The site on this target mixes three kinds of surface that ask for different partners. Acidic side chains, Glu35, Glu92 and Asp116, call for positive charge. Between them lies a greasy, partly aromatic stretch that includes Ile30, Leu93, Ile95, Pro96 and Phe101, which calls for nonpolar side chains. Around both run loops that offer polar groups and exposed backbone, among them Asn31, Ser97, Gln98 and Gly118. A binder has to satisfy all three at once. The target is an SH3b domain-containing protein from Phreatobacter, and the binder is an antibody Fv, a paired heavy-chain and light-chain variable domain. All structures and binding effects here are computed; none is measured.

The target sequence is: MTRLPSHARRTALAAAVCALMGAASPAHAINAVCEVLPTSDGFAALRAGPSTDARLIARMKTGHSVHLRARNQGEVIRSGPWTQVIYWPNGELYIPSQPEFRTGQIGWVAQRLIGDCG

The starting binder, which serves as the first baseline, is: VH: QVQLKESGPGLVAPSQSLSITCTVSGFSITRAVLSWIRQPPGKGLEWLGVIVGKIRKNYNSAFLSRLSISKDNSKSQVFLKMNSLQTDDTAIYYCVRQQNSGNSVWGAGTTVTVSS VL: DVLMTQTPLSLPVSLGDQASISCRSSQSLLLSDGNNYLEWYLQKPGQSPQLLIYKGSNRASGVPDRFSGSGSGTDFTLKINRVEAEDLGLYYCFQILHFPWTFGGGTKLEIK

Co-folded model of the target and the binder:
Amino acid sequence: MTRLPSHARRTALAAAVCALMGAASPAHAINAVCEVLPTSDGFAALRAGPSTDARLIARMKTGHSVHLRARNQGEVIRSGPWTQVIYWPNGELYIPSQPEFRTGQIGWVAQRLIGDCG
Amino acid sequence: QVQLKESGPGLVAPSQSLSITCTVSGFSITRAVLSWIRQPPGKGLEWLGVIVGKIRKNYNSAFLSRLSISKDNSKSQVFLKMNSLQTDDTAIYYCVRQQNSGNSVWGAGTTVTVSS
Amino acid sequence: DVLMTQTPLSLPVSLGDQASISCRSSQSLLLSDGNNYLEWYLQKPGQSPQLLIYKGSNRASGVPDRFSGSGSGTDFTLKINRVEAEDLGLYYCFQILHFPWTFGGGTKLEIK
Repeated sequence: MTRLPSHARRTALAAAVCALMGAASPAHAINAVCEVLPTSDGFAALRAGPSTDARLIARMKTGHSVHLRARNQGEVIRSGPWTQVIYWPNGELYIPSQPEFRTGQIGWVAQRLIGDCG
Repeated sequence: QVQLKESGPGLVAPSQSLSITCTVSGFSITRAVLSWIRQPPGKGLEWLGVIVGKIRKNYNSAFLSRLSISKDNSKSQVFLKMNSLQTDDTAIYYCVRQQNSGNSVWGAGTTVTVSS
Repeated sequence: DVLMTQTPLSLPVSLGDQASISCRSSQSLLLSDGNNYLEWYLQKPGQSPQLLIYKGSNRASGVPDRFSGSGSGTDFTLKINRVEAEDLGLYYCFQILHFPWTFGGGTKLEIK
């Protein structure tokens, strides 16, 4: 019975790496609103694709809200270290019931630059 | 660890105003989506309104202008005010954290009885 | 306002039965993002409602897999495979796409 669960040992090593790489766990994938975290430049880039080379859509200021985009099954849309979000100018937040929800800018942000999801 | 606790007056006379405070712990209400929902005795659930993010509010039009929702982010409190109470406003009033991703959490509710 | 029609209003069962509850909305709850903004709740006697299903078919955290939601647009179904005593109570569907947000009339799941 004694498994140091292979899951737990791998998790211990991954936990150290995850702490360095941020806290965007699958549990936060369901709760759709995160904050742009502090950066040296004061913003996080919203990009047209999941790459630092992709076209810049917006500079999202520290403290602004982003709405995670999810597939029909509730899965957050990700590509490697990038996640897809909806962002409204000036960091406004809208929900699907509000007409303004459809005016959001859809793009990709590096996962490490967003947090406090809830 | 997420908790919402409603605190209200219990008994209110007809024509008076209702004020209920929802005290929240375990998450920041600054970016939250928070609803008030009520349930009259022996009846179904009725949505009253929602406050979204910092200041955005939407109310059930059935309550017209007698309903107001506000919050104090620094105190982690959400407020419901309802004017001109009548006996059919007797209900359990719930504070609810709503998420568009399905992680709703409800308070235990507070019973308000409108009676002379 | 979006009318949410639940059937049946009362559903007597024996423990171990399969139960099925229908919710029909007067407007589509499917948004262009591919999501259905329909939730299912259980309210056990003396308790506040608890979320069972969100976005039409996703089980909320901690909800047993005997609960499943299906449907899209205007027609939704909650199924309980092998009803247990803890499943008894009032079931509500709730749409959160169109203001005002509206609940179905409820279905009482009870022992026959």

Antibody residues are numbered sequentially along each chain as shown, not by an antibody numbering scheme.

In the starting model, heavy-chain Arg31 forms salt bridges with target Glu35 and Asp116, and heavy-chain Arg56 forms one with target Glu92. Heavy-chain Val33 and Val52 cover target Ile95, while several light-chain side chains lie along target Pro96, Ser97 and Gln98. Each variant below is compared with the baseline of the moment.

The first variant carries one change, light-chain L97K, in CDR-L3. Leu97 rests against target Pro96, and its backbone hydrogen-bonds to target Ser97. The change is predicted to diminish binding greatly, so the baseline stays. The model cannot place Lys97 reliably against the target. A likely reason is that a charged side chain is a poor substitute for a nonpolar one beside proline.

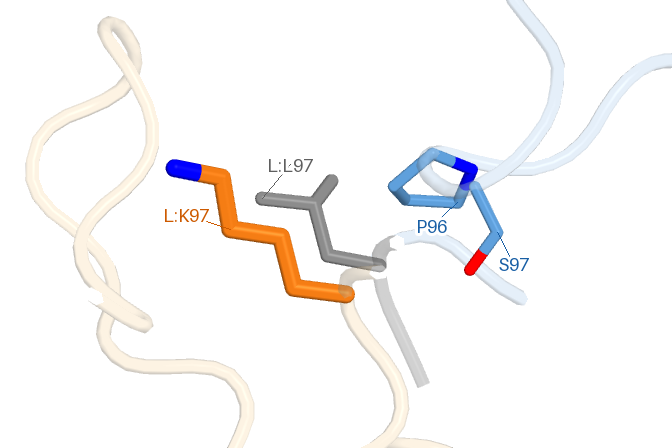
Light-chain L97K, with the old side chain in gray, the new one in orange and target residues Pro96 and Ser97 in blue. These views use one predicted model apiece and draw its polar contacts as dashes; the text goes by what most predictions agree on, which may be fewer bonds.

Next comes heavy-chain G53D, in CDR-H2. Gly53 only grazes target Leu93. By the model, this variant is far less likely to bind, and the baseline is kept. Asp53 finds no lasting contact of its own. Nearby, heavy-chain Arg56 loses its hydrogen bond to target Tyr94, and light-chain Phe99 no longer packs against target Gln98; heavy-chain Asn103 does gain packing on target Ile30. The added negative charge probably sits badly in a neighborhood that already holds acidic Glu92.

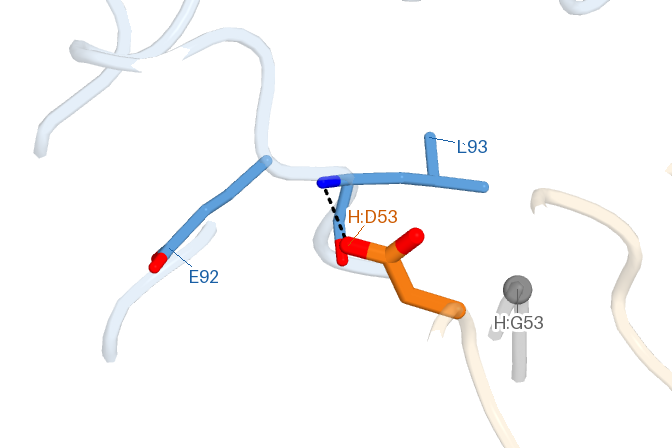
Heavy-chain G53D, shown with target residues Glu92 and Leu93.

Two light-chain changes arrive together: Y37N in CDR-L1 and F99V in CDR-L3. Tyr37 packs on target Pro96, and Phe99 packs on target Ser97 and Gln98. The pair is computed to be strongly unfavorable and is not carried forward. Neither Asn37 nor Val99 has a dependable position in the model. Both changes replace an aromatic ring with a smaller side chain, so lost contact area is a plausible cause, but the pair cannot say which loss matters more.

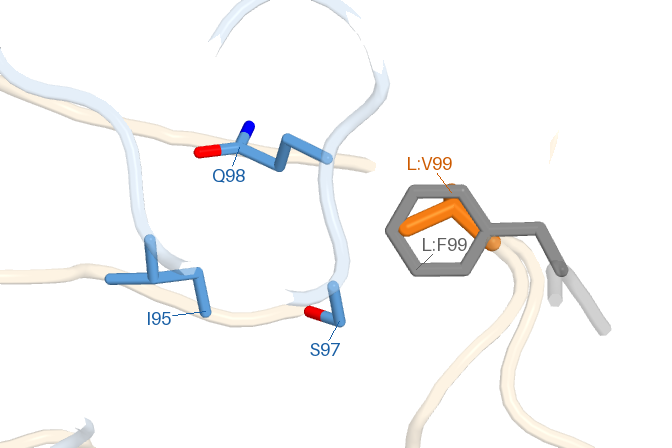
Light-chain F99V, shown with target residues Ile95, Ser97 and Gln98.

The following variant pairs heavy-chain R56L, in CDR-H2, with heavy-chain S101R, in CDR-H3. Arg56 forms a salt bridge with target Glu92 and both hydrogen-bonds to and packs on target Tyr94. Ser101 comes just within reach of target Ile30 and Asn31. Binding is predicted to drop sharply, and the baseline does not move. Neither new side chain is placed with confidence. Leucine has no charge with which to answer Glu92, which may explain part of the loss; the share due to Arg101 is unknown.

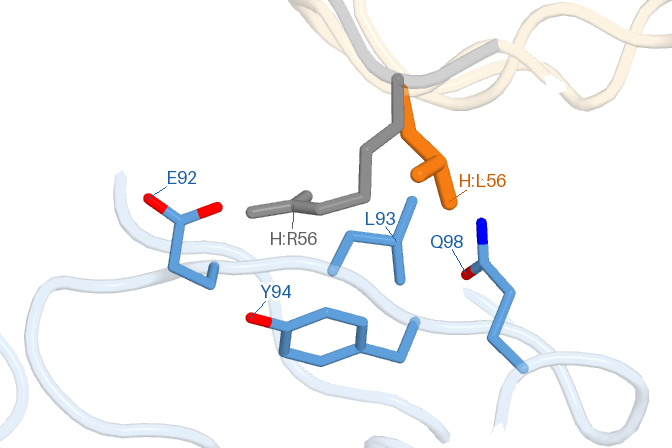
Heavy-chain R56L, with the variant laid onto the earlier design's pose and target residues Glu92, Leu93, Tyr94 and Gln98 drawn.

Attention returns to CDR-L1 with light-chain G34S and Y37I. Gly34 has no lasting contact with the target, while Tyr37 still packs on target Pro96. The model makes this variant much less likely to bind, and it is set aside. Again the new side chains have no trustworthy placement. Isoleucine is nonpolar but lacks the aromatic ring of tyrosine, which may weaken the fit to Pro96, though Ser34 could also contribute.

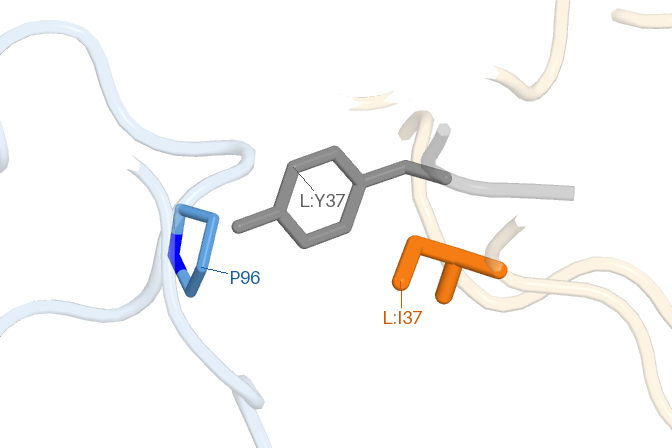
Light-chain Y37I, shown with target residue Pro96.

Light-chain G34H then changes position 34 alone. As before, Gly34 touches nothing on the target steadily. This change is predicted to boost binding, and the variant becomes the new baseline. His34 makes no steady target contact either. The modelled pose shifts, and heavy-chain Asn103 now packs on target Ile30. That single added contact is a thin explanation, so the cause of the gain remains open.

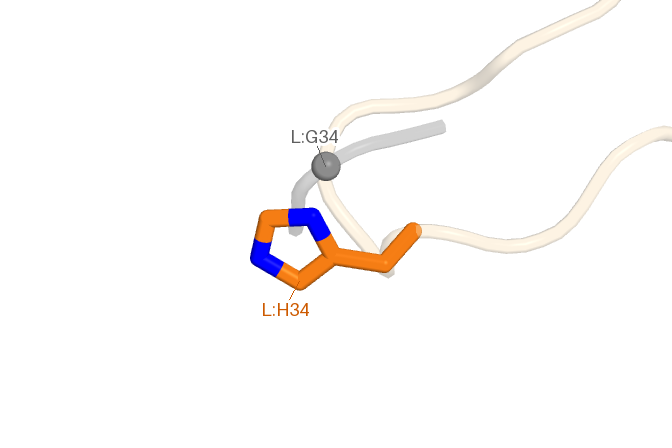
Light-chain G34H, with no target residue close enough to be drawn.

On this baseline, light-chain Y37I appears again, now with light-chain N58M in CDR-L2. Tyr37 packs on target Pro96; Asn58 sits at the margin of target Asn72 and Gln73. The combination is computed to be highly unfavorable, so the baseline is unchanged. Met58 does pack on target Gln73, but Ile37 has no steady contact. The pose moves, and two other contacts disappear: heavy-chain Asn103 with target Ile30, and light-chain Leu31 with target Phe101. The lost aromatic contact at Pro96 is a reasonable suspect, although Met58 is not excluded.

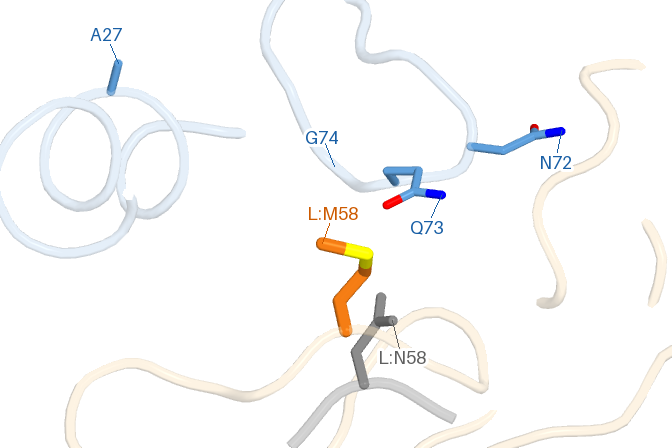
Light-chain N58M, shown with target residues Ala27, Asn72, Gln73 and Gly74.

Another pair spans the two chains: heavy-chain Q99E in CDR-H3 and light-chain L97I in CDR-L3. The side chain of Gln99 hydrogen-bonds to the backbone of target Gly118. Leu97 packs on target Pro96 and offers its backbone to target Ser97. This variant is predicted to diminish binding, and it goes no further. Ile97 keeps both of the contacts leucine had. Glu99 instead packs on target Ile30 and loses the hydrogen bond to Gly118, while light-chain Trp101 gains packing on target Ser97. The lost hydrogen bond may account for the drop, but the two changes are never separated.

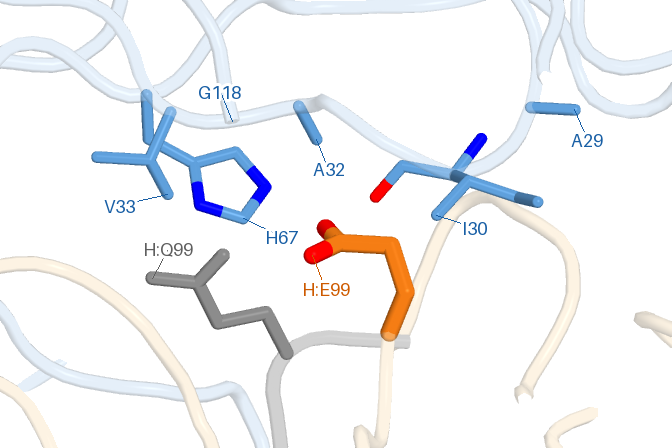
Heavy-chain Q99E, shown with target residues Ala29, Ile30, Ala32, Val33, His67 and Gly118.

Heavy-chain N100F, in CDR-H3, is a single change. In the current baseline, Asn100 has no steady target contact. By the model, the variant is less likely to bind, and the baseline stands. Yet Phe100 packs on target Ile95 and Pro96, as an aromatic side chain might be expected to do there. The cost appears elsewhere as the pose shifts: heavy-chain Asn58 loses its hydrogen bond to target Gln98, heavy-chain Gln99 loses the one to the backbone of Gly118, and light-chain Phe99 leaves Gln98. Light-chain Tyr54 gains contacts with target Gln73 and Gly74. The lost polar contacts seem to outweigh what the ring brings.

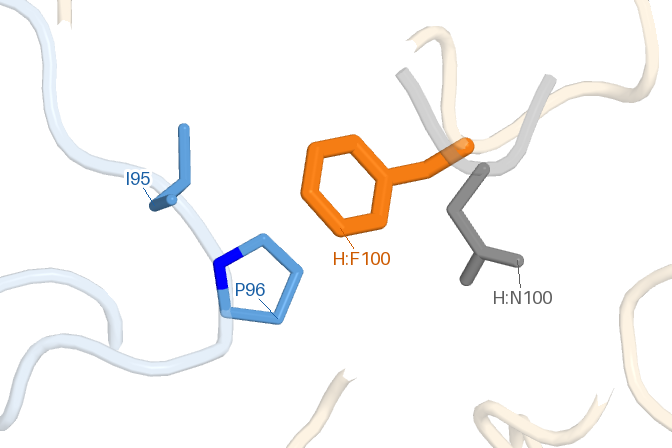
Heavy-chain N100F, with the old binder laid onto the new pose and target residues Ile95 and Pro96 drawn.

The same N100F now comes with heavy-chain N58Y, in CDR-H2. Asn58 hydrogen-bonds to target Gln98, and Asn100 still has no steady contact. Together the changes are computed to be favorable, and this variant becomes the baseline. Tyr58 keeps the hydrogen bond to Gln98 and adds packing on it, while Phe100 again covers Ile95 and Pro96. At the heavy chain's first loop, the backbone of Gly26 hydrogen-bonds to target Asn31, Phe27 packs on target Gly118, and Ser28 packs on target Asp116. Heavy-chain Ser101 leaves Ile30, and light-chain Phe99 leaves Gln98. Because N100F alone is predicted to hurt, N58Y makes the difference when Phe100 is present, probably because tyrosine can both hydrogen-bond and pack. What N58Y does alone is untested.

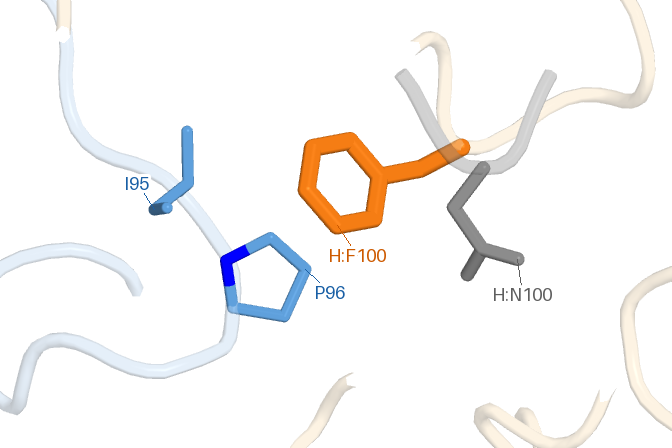
Heavy-chain N100F from the variant that also carries N58Y, with the old binder laid onto the new pose and target residues Ile95 and Pro96 drawn.

Two light-chain changes follow: S32R in CDR-L1 and F99L in CDR-L3. Ser32 lies at the edge of target Arg102, and Phe99 packs on target Ser97. Predicted binding is essentially unchanged, and the baseline is retained. Leu99 still packs on Ser97, which fits a small effect at that position. Arg32 places positive charge close to Arg102, normally an unhelpful pairing, and the backbone hydrogen bond from light-chain Ile96 to Ser97 is lost. Why these cost so little is not clear from the contacts.

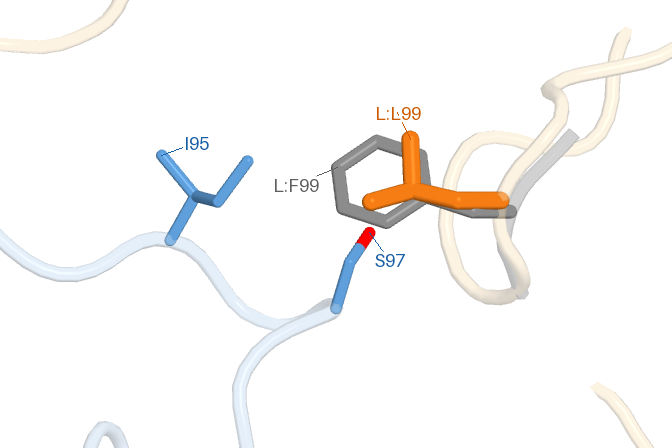
Light-chain F99L, shown with target residues Ile95 and Ser97.

Heavy-chain G102S changes a CDR-H3 glycine that has no steady target contact. The model finds the variant about as likely to bind as the baseline, which therefore stays in place. Ser102 packs on target Ile30 after a shift in pose. A small polar side chain probably gains little from a nonpolar neighbor.

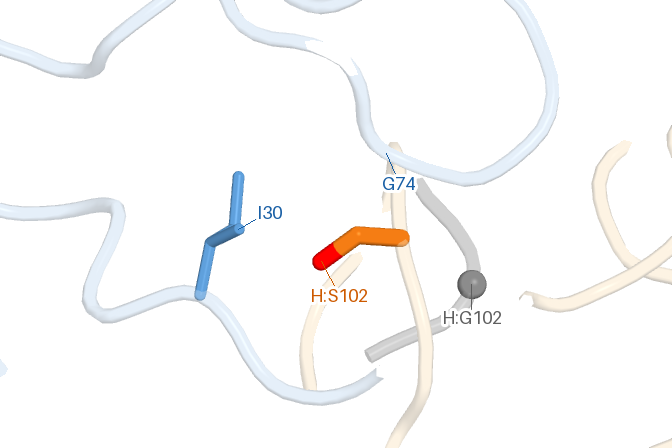
Heavy-chain G102S, shown with target residues Ile30 and Gly74.

In CDR-H1, heavy-chain A32S alters a residue that only skims target Gly118. Small as it is, the change is computed to be unfavorable, and it is not adopted. Ser32 skims Gly118 just as alanine did. The visible losses are at other residues: the backbone of heavy-chain Gly26 gives up its hydrogen bond to target Asn31, and the side chain of heavy-chain Arg97 gives up those to the backbone of Ile30 and Gly118. Those missing hydrogen bonds plausibly explain the decline, though how serine causes them to go is unclear.

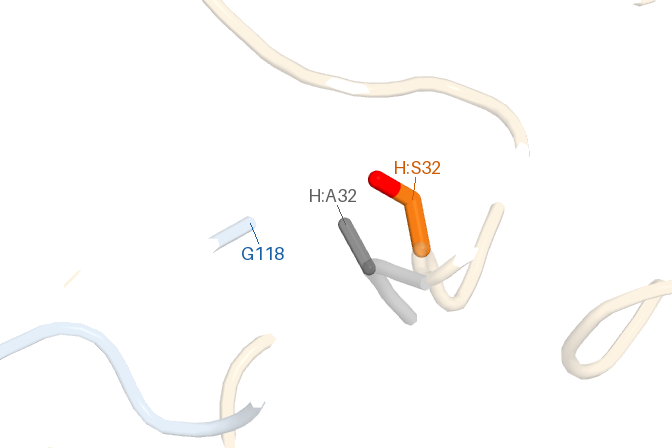
Heavy-chain A32S, shown with target residue Gly118.

Heavy-chain S28F is also in CDR-H1. Ser28 hydrogen-bonds to and packs on target Asp116, and its backbone pairs with that of target Cys117. A large fall in binding is predicted, and the baseline remains. Phe28 still packs on Asp116, but both kinds of hydrogen bond are gone. Heavy-chain Arg31 turns to the backbone of Asp116 and loses hydrogen bonds to Ser65 and the backbone of Gly63; heavy-chain Gly26 also loses its bond to Asn31. A nonpolar ring cannot replace serine's hydrogen bond to an acidic partner, which is the simplest likely reason.

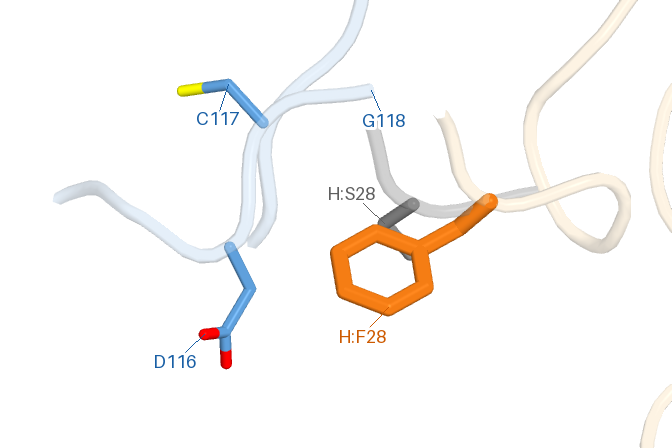
Heavy-chain S28F, shown with target residues Asp116, Cys117 and Gly118.

Light-chain W101E, in CDR-L3, replaces a large aromatic residue with an acidic one. Trp101 packs on target Ile95 and hydrogen-bonds to target Ser97. The variant is more likely to bind, by the model, and becomes the baseline. Glu101 keeps the hydrogen bond to Ser97 but gives up the packing on Ile95. As the pose shifts, heavy-chain Val33 gains packing on target Leu93, and heavy-chain Phe100 moves from Ile95 to His67 and Ile86. Light-chain Leu31 leaves Pro96. The gain may come from this better-buried Phe100, with the polar contact at Ser97 preserved.

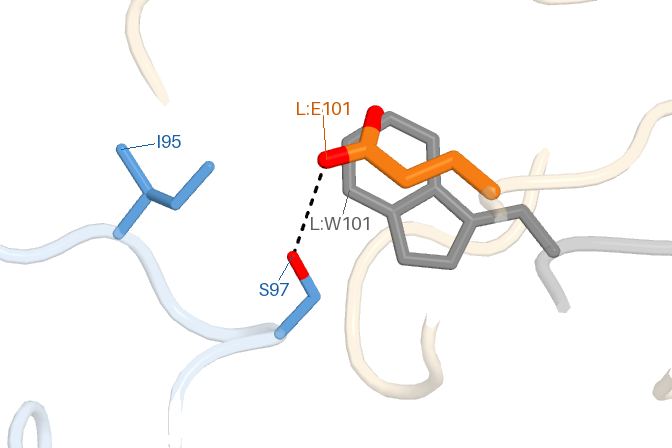
Light-chain W101E, shown with target residues Ile95 and Ser97.

This baseline is the best design overall, predicted to bind far better than the starting one. It carries light-chain G34H and W101E with heavy-chain N58Y and N100F: VH: QVQLKESGPGLVAPSQSLSITCTVSGFSITRAVLSWIRQPPGKGLEWLGVIVGKIRKYYNSAFLSRLSISKDNSKSQVFLKMNSLQTDDTAIYYCVRQQFSGNSVWGAGTTVTVSS VL: DVLMTQTPLSLPVSLGDQASISCRSSQSLLLSDHNNYLEWYLQKPGQSPQLLIYKGSNRASGVPDRFSGSGSGTDFTLKINRVEAEDLGLYYCFQILHFPETFGGGTKLEIK

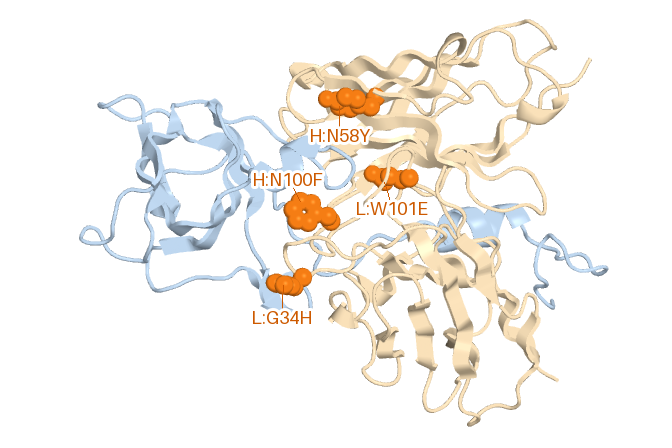
The whole final complex, with the target in pale blue, the binder in pale orange and the side chains that differ from the start as orange spheres.

What this target wants, as far as the predictions go, is a heavy chain that combines positive charge, nonpolar cover and well-kept hydrogen bonds. In the final model, Arg31 meets Glu35 and Arg56 meets Glu92; the predictions favor keeping both positive, although Arg56 was changed only alongside another residue and Arg31 not at all. Val33 and Val52 cover Leu93 and Ile95 and suit a nonpolar side chain, but neither was varied.

At heavy-chain position 100, an aromatic ring can reach His67, Ile86, Trp88, Pro96 and Phe101, yet it is predicted to help only with Tyr58 holding Gln98. Position 28 favors a small side chain that hydrogen-bonds to Asp116, not a bulky ring. Position 32 favors alanine over serine, and position 53 favors glycine over aspartate. Gln99 and Arg97 reach exposed target backbone, and their hydrogen bonds appear worth protecting.

On the light chain, position 97 calls for a nonpolar side chain against Pro96, and lysine is to be avoided. Tyr37 looks best left aromatic, since each variant lacking it is predicted to fare badly, but always with a second change present. Position 101 favors glutamate over tryptophan while the contact with Ser97 persists. Histidine at position 34 is favored for reasons the contacts do not show. The broader lesson is that a new contact is not a gain in itself: it has to arrive without breaking the hydrogen bonds and salt bridges around it.